Q: The target is DUF2487 domain-containing protein, with this sequence: MKWIVKDVEQFEQAREYVDTGVIPLLSISAAKEMKTVVEQGEFIELLSMELEREYKGRVLLLPAFTYLVESQKNEKGRLQEWTNHLQKQGFKHIAYVTSDFSWKEDMQELQGDLFWFPSLALEQFSDQAKREVIHAHIKNIMVTLEEKWGR

The starting minibinder is: SSEDVEKLKEIIKEIIEEAMESSGGDISKIMQKVMDELFELKKKYGKDAIIDAAEEIIEELEEEEPDEEEEKKKKILKMIAKIYRVNYEADV

Structure prediction before any mutation:
């Protein structure tokens, strides 16, 4: 399920099955490392969209949680608020998808599962090659999520 | 100390080699394993020591004749340094 009106209109009928929230964690910067930060964001957005497509009946893809890369240490409380809200609304599983490894230090205080992936320089790949790489990463996420869903 | 830096470099080399062996050449899987192991080293040695050690290993590898395995190790080390600079910039 995407964050669009068309999908939400059917949500009440699917509420029992759509029990996993996916929150993309997307950093921004216009400083020296801007290109790397933009590459990280492009990769995570593409990965998150394909993950929703594979699990359309079970996953709600949220808008990206967006933050300044230099201020990531200050964002834990806001992400916890998103997580708490989704849990209160019946989302039993929360997945964070990111290329920003610094979030690993906050996982003891966050109740979701962190899925970190190194970003790829996607501009060097054809559209078909991008999908193949992204599909391989989705398989890795699927193993972990399916294991949690079967518990 | 100089002994501590050489020790850190040896640990990083072992982490990379083990990850390459177990991951069948998949760069993303290699990086996931390497970064998980480096997470504990960062607590002990700090961000700057890991960056410095990675760059010293890169310099050592550039003094050798290139081969496919050495080029892959350099790529992994460059990714480590880049991640630590970008995603731990605010870390003190």
């Amino acid at each position: 399920m995407k964050w669009i009106v068309k999908d939400v209109e059917q949500f009440e009928q699917a509420r029992e099955y759509v029990d996993t929230g996916v929150i993309p964690l997307l950093s921004i910067s216009a400083a020296k490392e801007m290109k790397t930060v933009v590459e990280q964001g492009e990769f995570i957005e593409l990965l998150s969209m394909e993950l929703e497509r594979e699990y359309k009946g079970r996953v709600l893809l949220l808008p990206a949680f967006t933050y300044l890369v230099e201020s990531q240490k200050n964002e834990k409380g806001r992400l916890q608020e998103w997580t708490n809200h989704l849990q209160k609304q019946g989302f039993k599983h929360i997945a964070y998808v990111t290329s920003d490894f610094s979030w690993k230090e906050d996982m003891q205080e966050l109740q979701g599962d962190l899925f970190w992936f190194p970003s790829l320089a996607l501009e060097q790949f054809s559209d078909q090659a991008k999908r193949e790489v992204i599909h391989a990463h989705i398989k890795n996420i699927m193993v972990t999520l399916e294991e949690k869903w079967g518990r | 100390s100089s002994e501590d830096v050489e020790k850190l470099k040896e640990i990083i080399k072992e982490i990379i080699e083990e990850a390459m062996e177990s991951s069948g050449g998949d760069i993303s899987k290699i990086m996931q394993k390497v970064m998980d192991e480096l997470f504990e080293l960062k607590k002990k040695y700090g961000k700057d020591a890991i960056i410095d050690a990675a760059e010293e290993i890169i310099e050592e590898l550039e003094e050798e004749e290139p081969d496919e395995e050495e080029e892959k190790k350099k790529k992994i080390l460059k990714m480590i340094a880049k991640i630590y600079r970008v995603n731990y910039e605010a870390d003190v």

A: All structures and binding outcomes here are computed from models, not measured.

Q: In the binder's second helix, Met35 rests against the target's Phe101 and Trp116. Does Met35→Ala favour complex formation?

A: The prediction disfavours it. Alanine keeps Trp116 but loses Phe101, and the binder shifts, giving up packing on the target's Pro118, Thr36 and Glu33. Methionine's reach probably helps seat the helix across both rings.

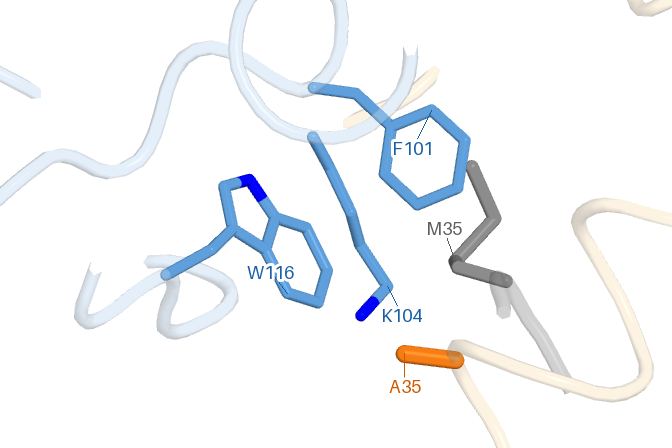
Met35→Ala by the target's Phe101, Lys104 and Trp116, with the old side chain gray, the new one orange and target residues blue. Here and below, any dashes link polar atoms that lie close in one sampled model; a bond that most other predictions lack is treated as absent in the text.

Q: On that helix, Ser28 hydrogen-bonds to the target's His137 and touches Pro118, Met31 contacts Trp116 and Pro118, and Phe39 covers Phe101, Lys104 and Glu105. Should I expect Ser28→Asp, Met31→Leu and Phe39→Met together to boost binding?

A: No, expect about the same binding. Asp28 touches His137 without the hydrogen bond, Leu31 keeps only Pro118, and Met39 retains phenylalanine's partners. Individual effects could be cancelling. The start remains the best design so far.

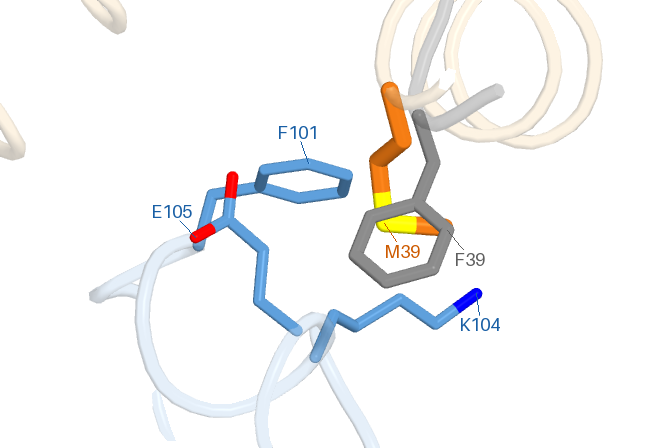
Phe39→Met by the target's Phe101, Lys104 and Glu105.

Q: Ile83, in the binder's fourth helix, leans on the target's Trp116. If we make Ile83→Thr, do we lose affinity?

A: No, we are predicted to gain it, and this becomes the best design so far. Thr83 meets Phe101 instead. The binder's Arg85 and Tyr88 pick up the target's Glu33 and Val69, although its Asn87 loses hydrogen bonds to Gln40 and Asp100. The smaller side chain may let this helix settle more comfortably.

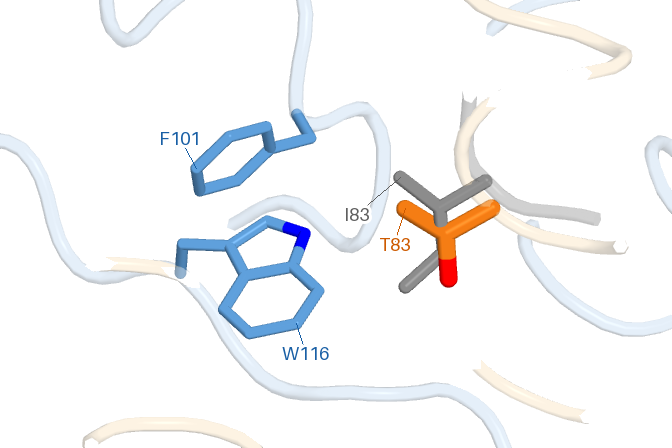
Ile83→Thr by the target's Phe101 and Trp116.

Q: The binder's Lys42, in the second helix, forms a salt bridge with the target's Glu105. Following Lys42→Leu, how does binding compare with the best design so far?

A: It is predicted to be far worse. Leucine finds no lasting partner, and the binder's Thr83 and Tyr88 lose Phe101 and Val69. A greasy side chain probably suits this charged neighbourhood poorly.

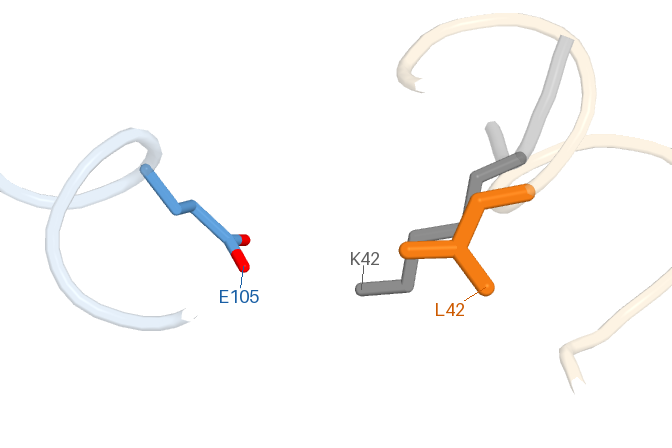
Lys42→Leu by the target's Glu105.

Q: Is complex formation favoured by Phe39→Glu, replacing the binder's ring against the target's Phe101, Lys104 and Glu105?

A: It is disfavoured in the model. Glutamate still touches Phe101, but loses the other packing and brings negative charge close to Glu105. Repulsion and reduced nonpolar cover are both plausible costs.

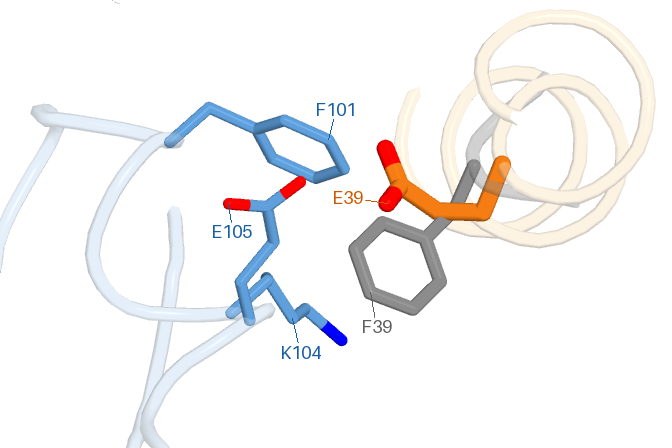
Phe39→Glu by the target's Phe101, Lys104 and Glu105.

Q: The binder's Met31 now touches the target's Pro118, Gln32 lies against Trp116 and hydrogen-bonds to its backbone, and Tyr88 contacts Val69 and Glu70. Should Met31→Ile, Gln32→Trp and Tyr88→His boost binding?

A: No, expect a large decline. The model cannot place this binder reliably, so its contacts are unknown. Swapping glutamine's amide for a bulky ring could disrupt the backbone hydrogen bond, but any of the replacements might be responsible.

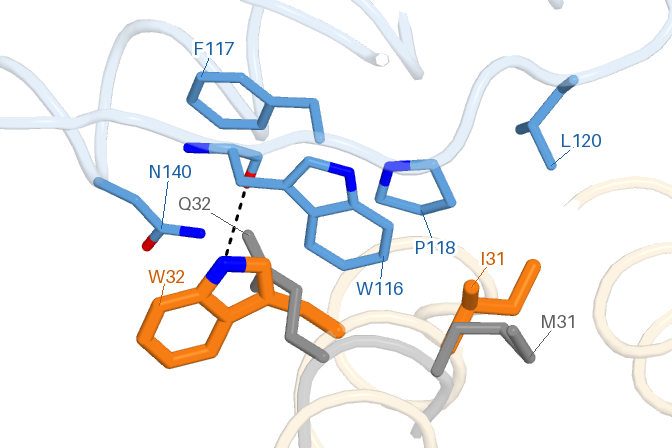
Gln32→Trp and Met31→Ile by the target's Trp116, Phe117, Pro118, Leu120 and Asn140.

Q: If we make Lys42→Gln, at the binder's salt bridge to the target's Glu105, do we lose affinity?

A: No, predicted affinity is kept, and the best design so far stays, with its lysine. Glutamine only grazes Phe101, while the binder's Asp91 gains a salt bridge to the target's Lys73. Set beside leucine, this suggests that polarity matters more here than charge, though the new bridge may compensate.

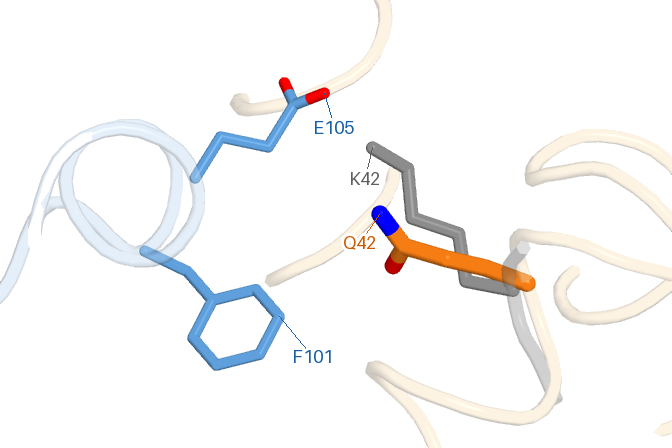
Lys42→Gln by the target's Phe101 and Glu105.

Q: The binder's Phe39 covers the target's Phe101, Lys104 and Glu105. Near the end of the fourth helix, Glu89 brushes the target's Lys73 and Ala90 rests on it. How does a design with Phe39→Met, Glu89→Leu and Ala90→Gly compare?

A: It is predicted to bind better, and all three replacements carry forward. Met39 lies on Phe101 and Glu105, Leu89 takes over Lys73, and Gly90 makes no stable contact. The binder's Asn87 gains a hydrogen bond to Glu105. Flexible methionine may leave room for that bond, and leucine can cover lysine's hydrocarbon stem, but the credit cannot be divided.

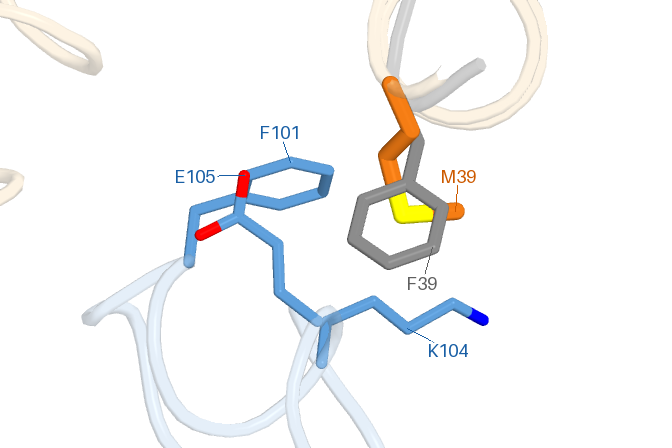
Phe39→Met by the target's Phe101, Lys104 and Glu105.

Q: The binder's Met39 sits on the target's Phe101 and Glu105, Lys82 touches Thr36 and pairs with Glu39, and Asn87 hydrogen-bonds to Ser102 and Glu105. Do Met39→Gly, Lys82→Leu and Asn87→Lys favour the complex?

A: They are predicted to disfavour it strongly, and no dependable binding arrangement emerges. Glycine removes a packing side chain and can loosen a helix, leucine cannot form a salt bridge, and lysine changes the hydrogen-bonding geometry. Which matters most is unresolved.

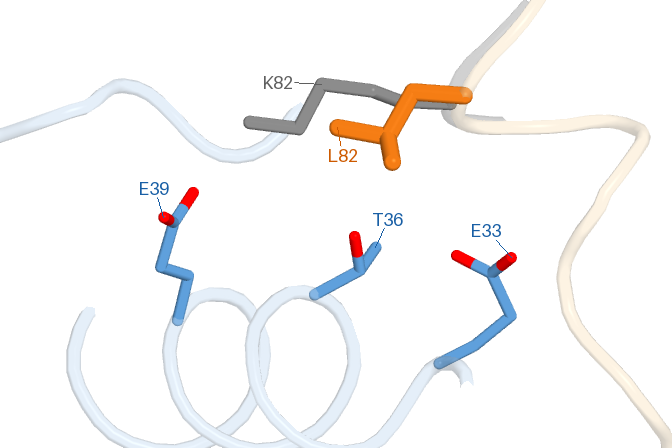
Lys82→Leu by the target's Glu33, Thr36 and Glu39, with the variant laid onto the earlier design's pose.

Q: The binder's Ser28 hydrogen-bonds to the target's His137, and Met79, in the fourth helix, contacts Pro118. Should I expect a boost from Ser28→Asn with Met79→Leu?

A: No, expect a decline. Asn28 touches Phe117 and His137 without the hydrogen bond, while Leu79 leaves Pro118 and only skims Ser119. Leucine may lack the reach, though either replacement could contribute.

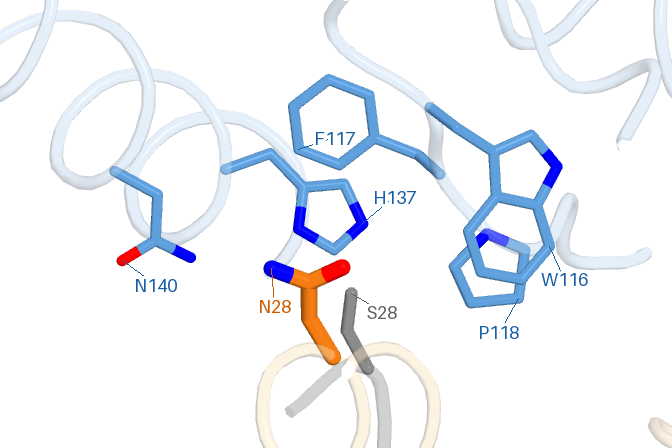
Ser28→Asn by the target's Trp116, Phe117, Pro118, His137 and Asn140.

Q: The binder's Asn87 hydrogen-bonds to the target's Ser102 and Glu105. Do we lose affinity with Asn87→Tyr?

A: Yes, predicted affinity falls. Tyrosine lies against Phe101, Ser102 and Glu105 and still bonds to Glu105, but the Ser102 bond disappears, as does the binder's Tyr88 contact with Val69. A compact amide seems to fit this polar spot better than a large ring.

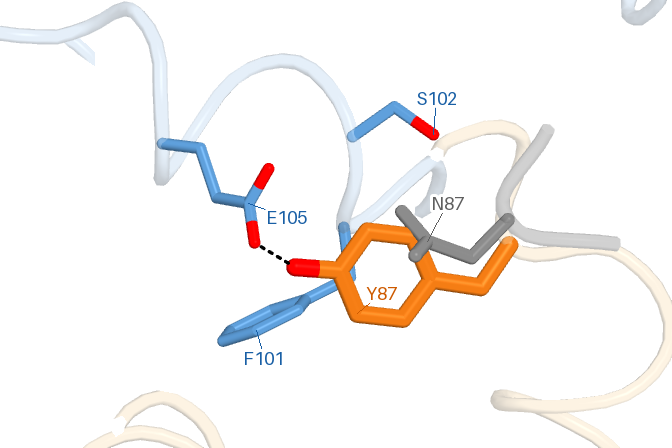
Asn87→Tyr by the target's Phe101, Ser102 and Glu105.

Q: Ser23, in the binder's first helix, has no regular target contact, while Tyr88 lies on the target's Val69 and Glu70. How does binding compare following Ser23→Ala and Tyr88→Leu?

A: It is better in the prediction, making this the best design so far. Neither new side chain holds a target contact. Elsewhere, the binder's Lys47 gains a salt bridge to Glu105, Met39 reaches Lys104, and Ser28 reaches Pro118. Alanine and leucine both favour helices, so the benefit may be indirect, but their own contacts do not explain it.

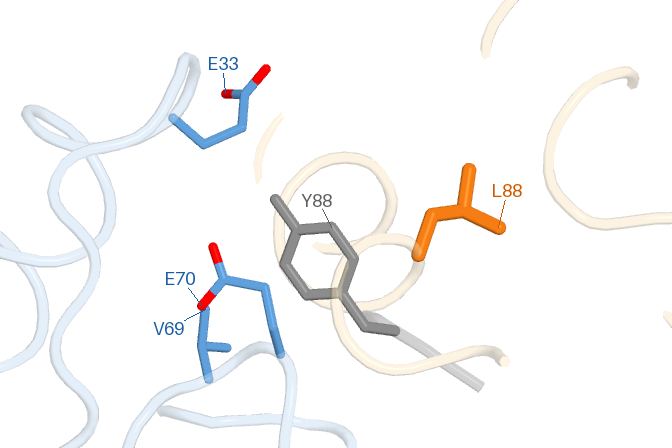
Tyr88→Leu by the target's Glu33, Val69 and Glu70.

Q: The binder's Ser28 now touches the target's Pro118 and hydrogen-bonds to His137. Is complex formation favoured or disfavoured by Ser28→Asn alone?

A: Neither; it is essentially unaffected in the model, and serine stays. Asparagine lies against Phe117 and His137, so the hydrogen bond appears dispensable. That points to Met79→Leu in the earlier pairing, although the surrounding design has since changed.

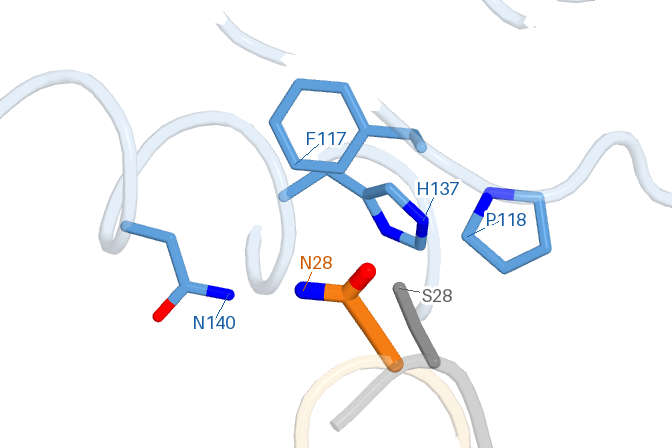
Ser28→Asn by the target's Phe117, Pro118, His137 and Asn140.

Q: The binder's Leu89 now nestles against the target's Lys32, Glu33 and Val69. Should Leu89→Met boost binding?

A: No, expect little change, so leucine stays. Methionine keeps Glu33 and Val69 and trades Lys32 for Glu70. Either nonpolar side chain seems able to cover this patch.

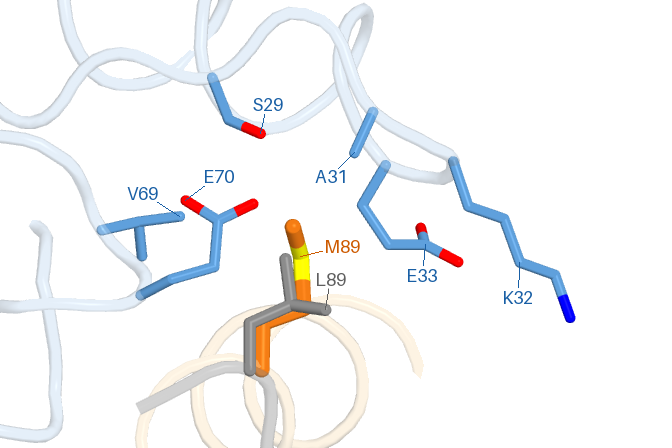
Leu89→Met by the target's Ser29, Ala31, Lys32, Glu33, Val69 and Glu70.

Q: The binder's Asp36 pairs with the target's Lys104, Lys82 touches Thr36 and pairs with Glu39, and Leu89 covers Lys32, Glu33 and Val69. If we make Asp36→Tyr, Lys82→Arg and Leu89→Lys, do we lose affinity?

A: Yes, predicted affinity falls sharply. Arg82 preserves lysine's contacts, but Tyr36 gives up the salt bridge and hardly reaches Phe101, and Lys89 has no settled partner. The binder's Lys47 also loses its bridge to Glu105. The replacements at 36 and 89 are the likelier causes, though neither is isolated.

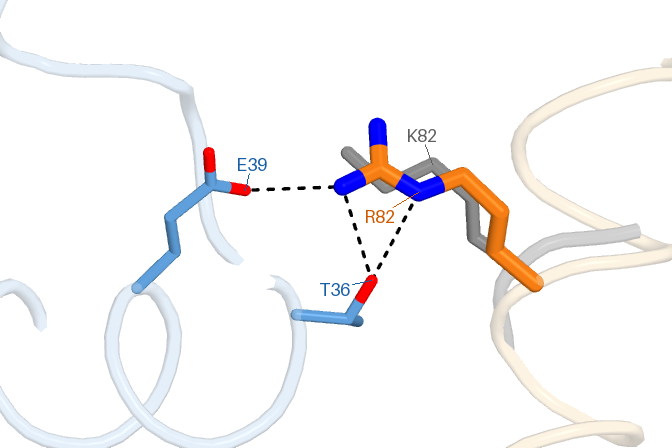
Lys82→Arg by the target's Thr36 and Glu39.

Q: Which design is best overall?

A: The one carrying Ser23→Ala, Phe39→Met, Ile83→Thr, Tyr88→Leu, Glu89→Leu and Ala90→Gly. It is predicted to bind far better than the start, with a confidently modelled interface.

Its sequence is: SSEDVEKLKEIIKEIIEEAMESAGGDISKIMQKVMDELMELKKKYGKDAIIDAAEEIIEELEEEEPDEEEEKKKKILKMIAKTYRVNLLGDV

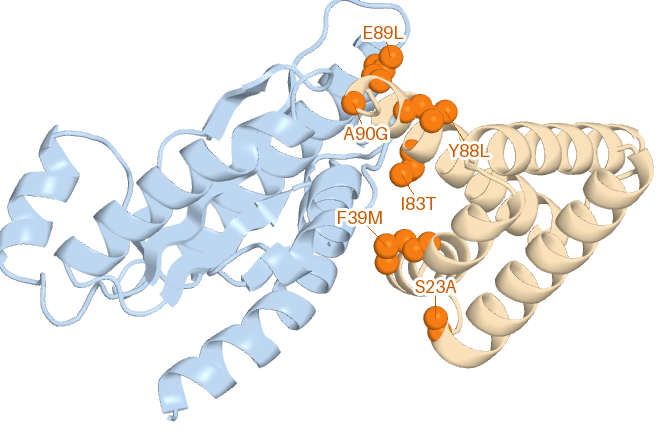
The whole final complex, with the target pale blue, the binder pale orange and side chains that differ from the start as orange spheres.

Q: What does this target want from a binder?

A: The predictions favour nonpolar cover over the target's Phe101, Trp116 and Pro118, supplied by the binder's Met31, Met35, Met79 and methionine or phenylalanine at 39. They prefer threonine to isoleucine at 83, and accept leucine or methionine at 89, beside the target's Val69.

Around that packing, they favour polar partners. The binder's Asn87 bonds to Ser102 and Glu105, and position 42 takes lysine or glutamine. The best design also pairs its Lys47 with Glu105, Asp36 with Lys104, Lys82 with Glu39, and Gln32 with the Trp116 backbone, though none of these is tested alone. Binder position 28 tolerates serine or asparagine.

The predictions argue against alanine at binder position 35, negative charge at 39, leucine at 42 and a bulky ring at 87.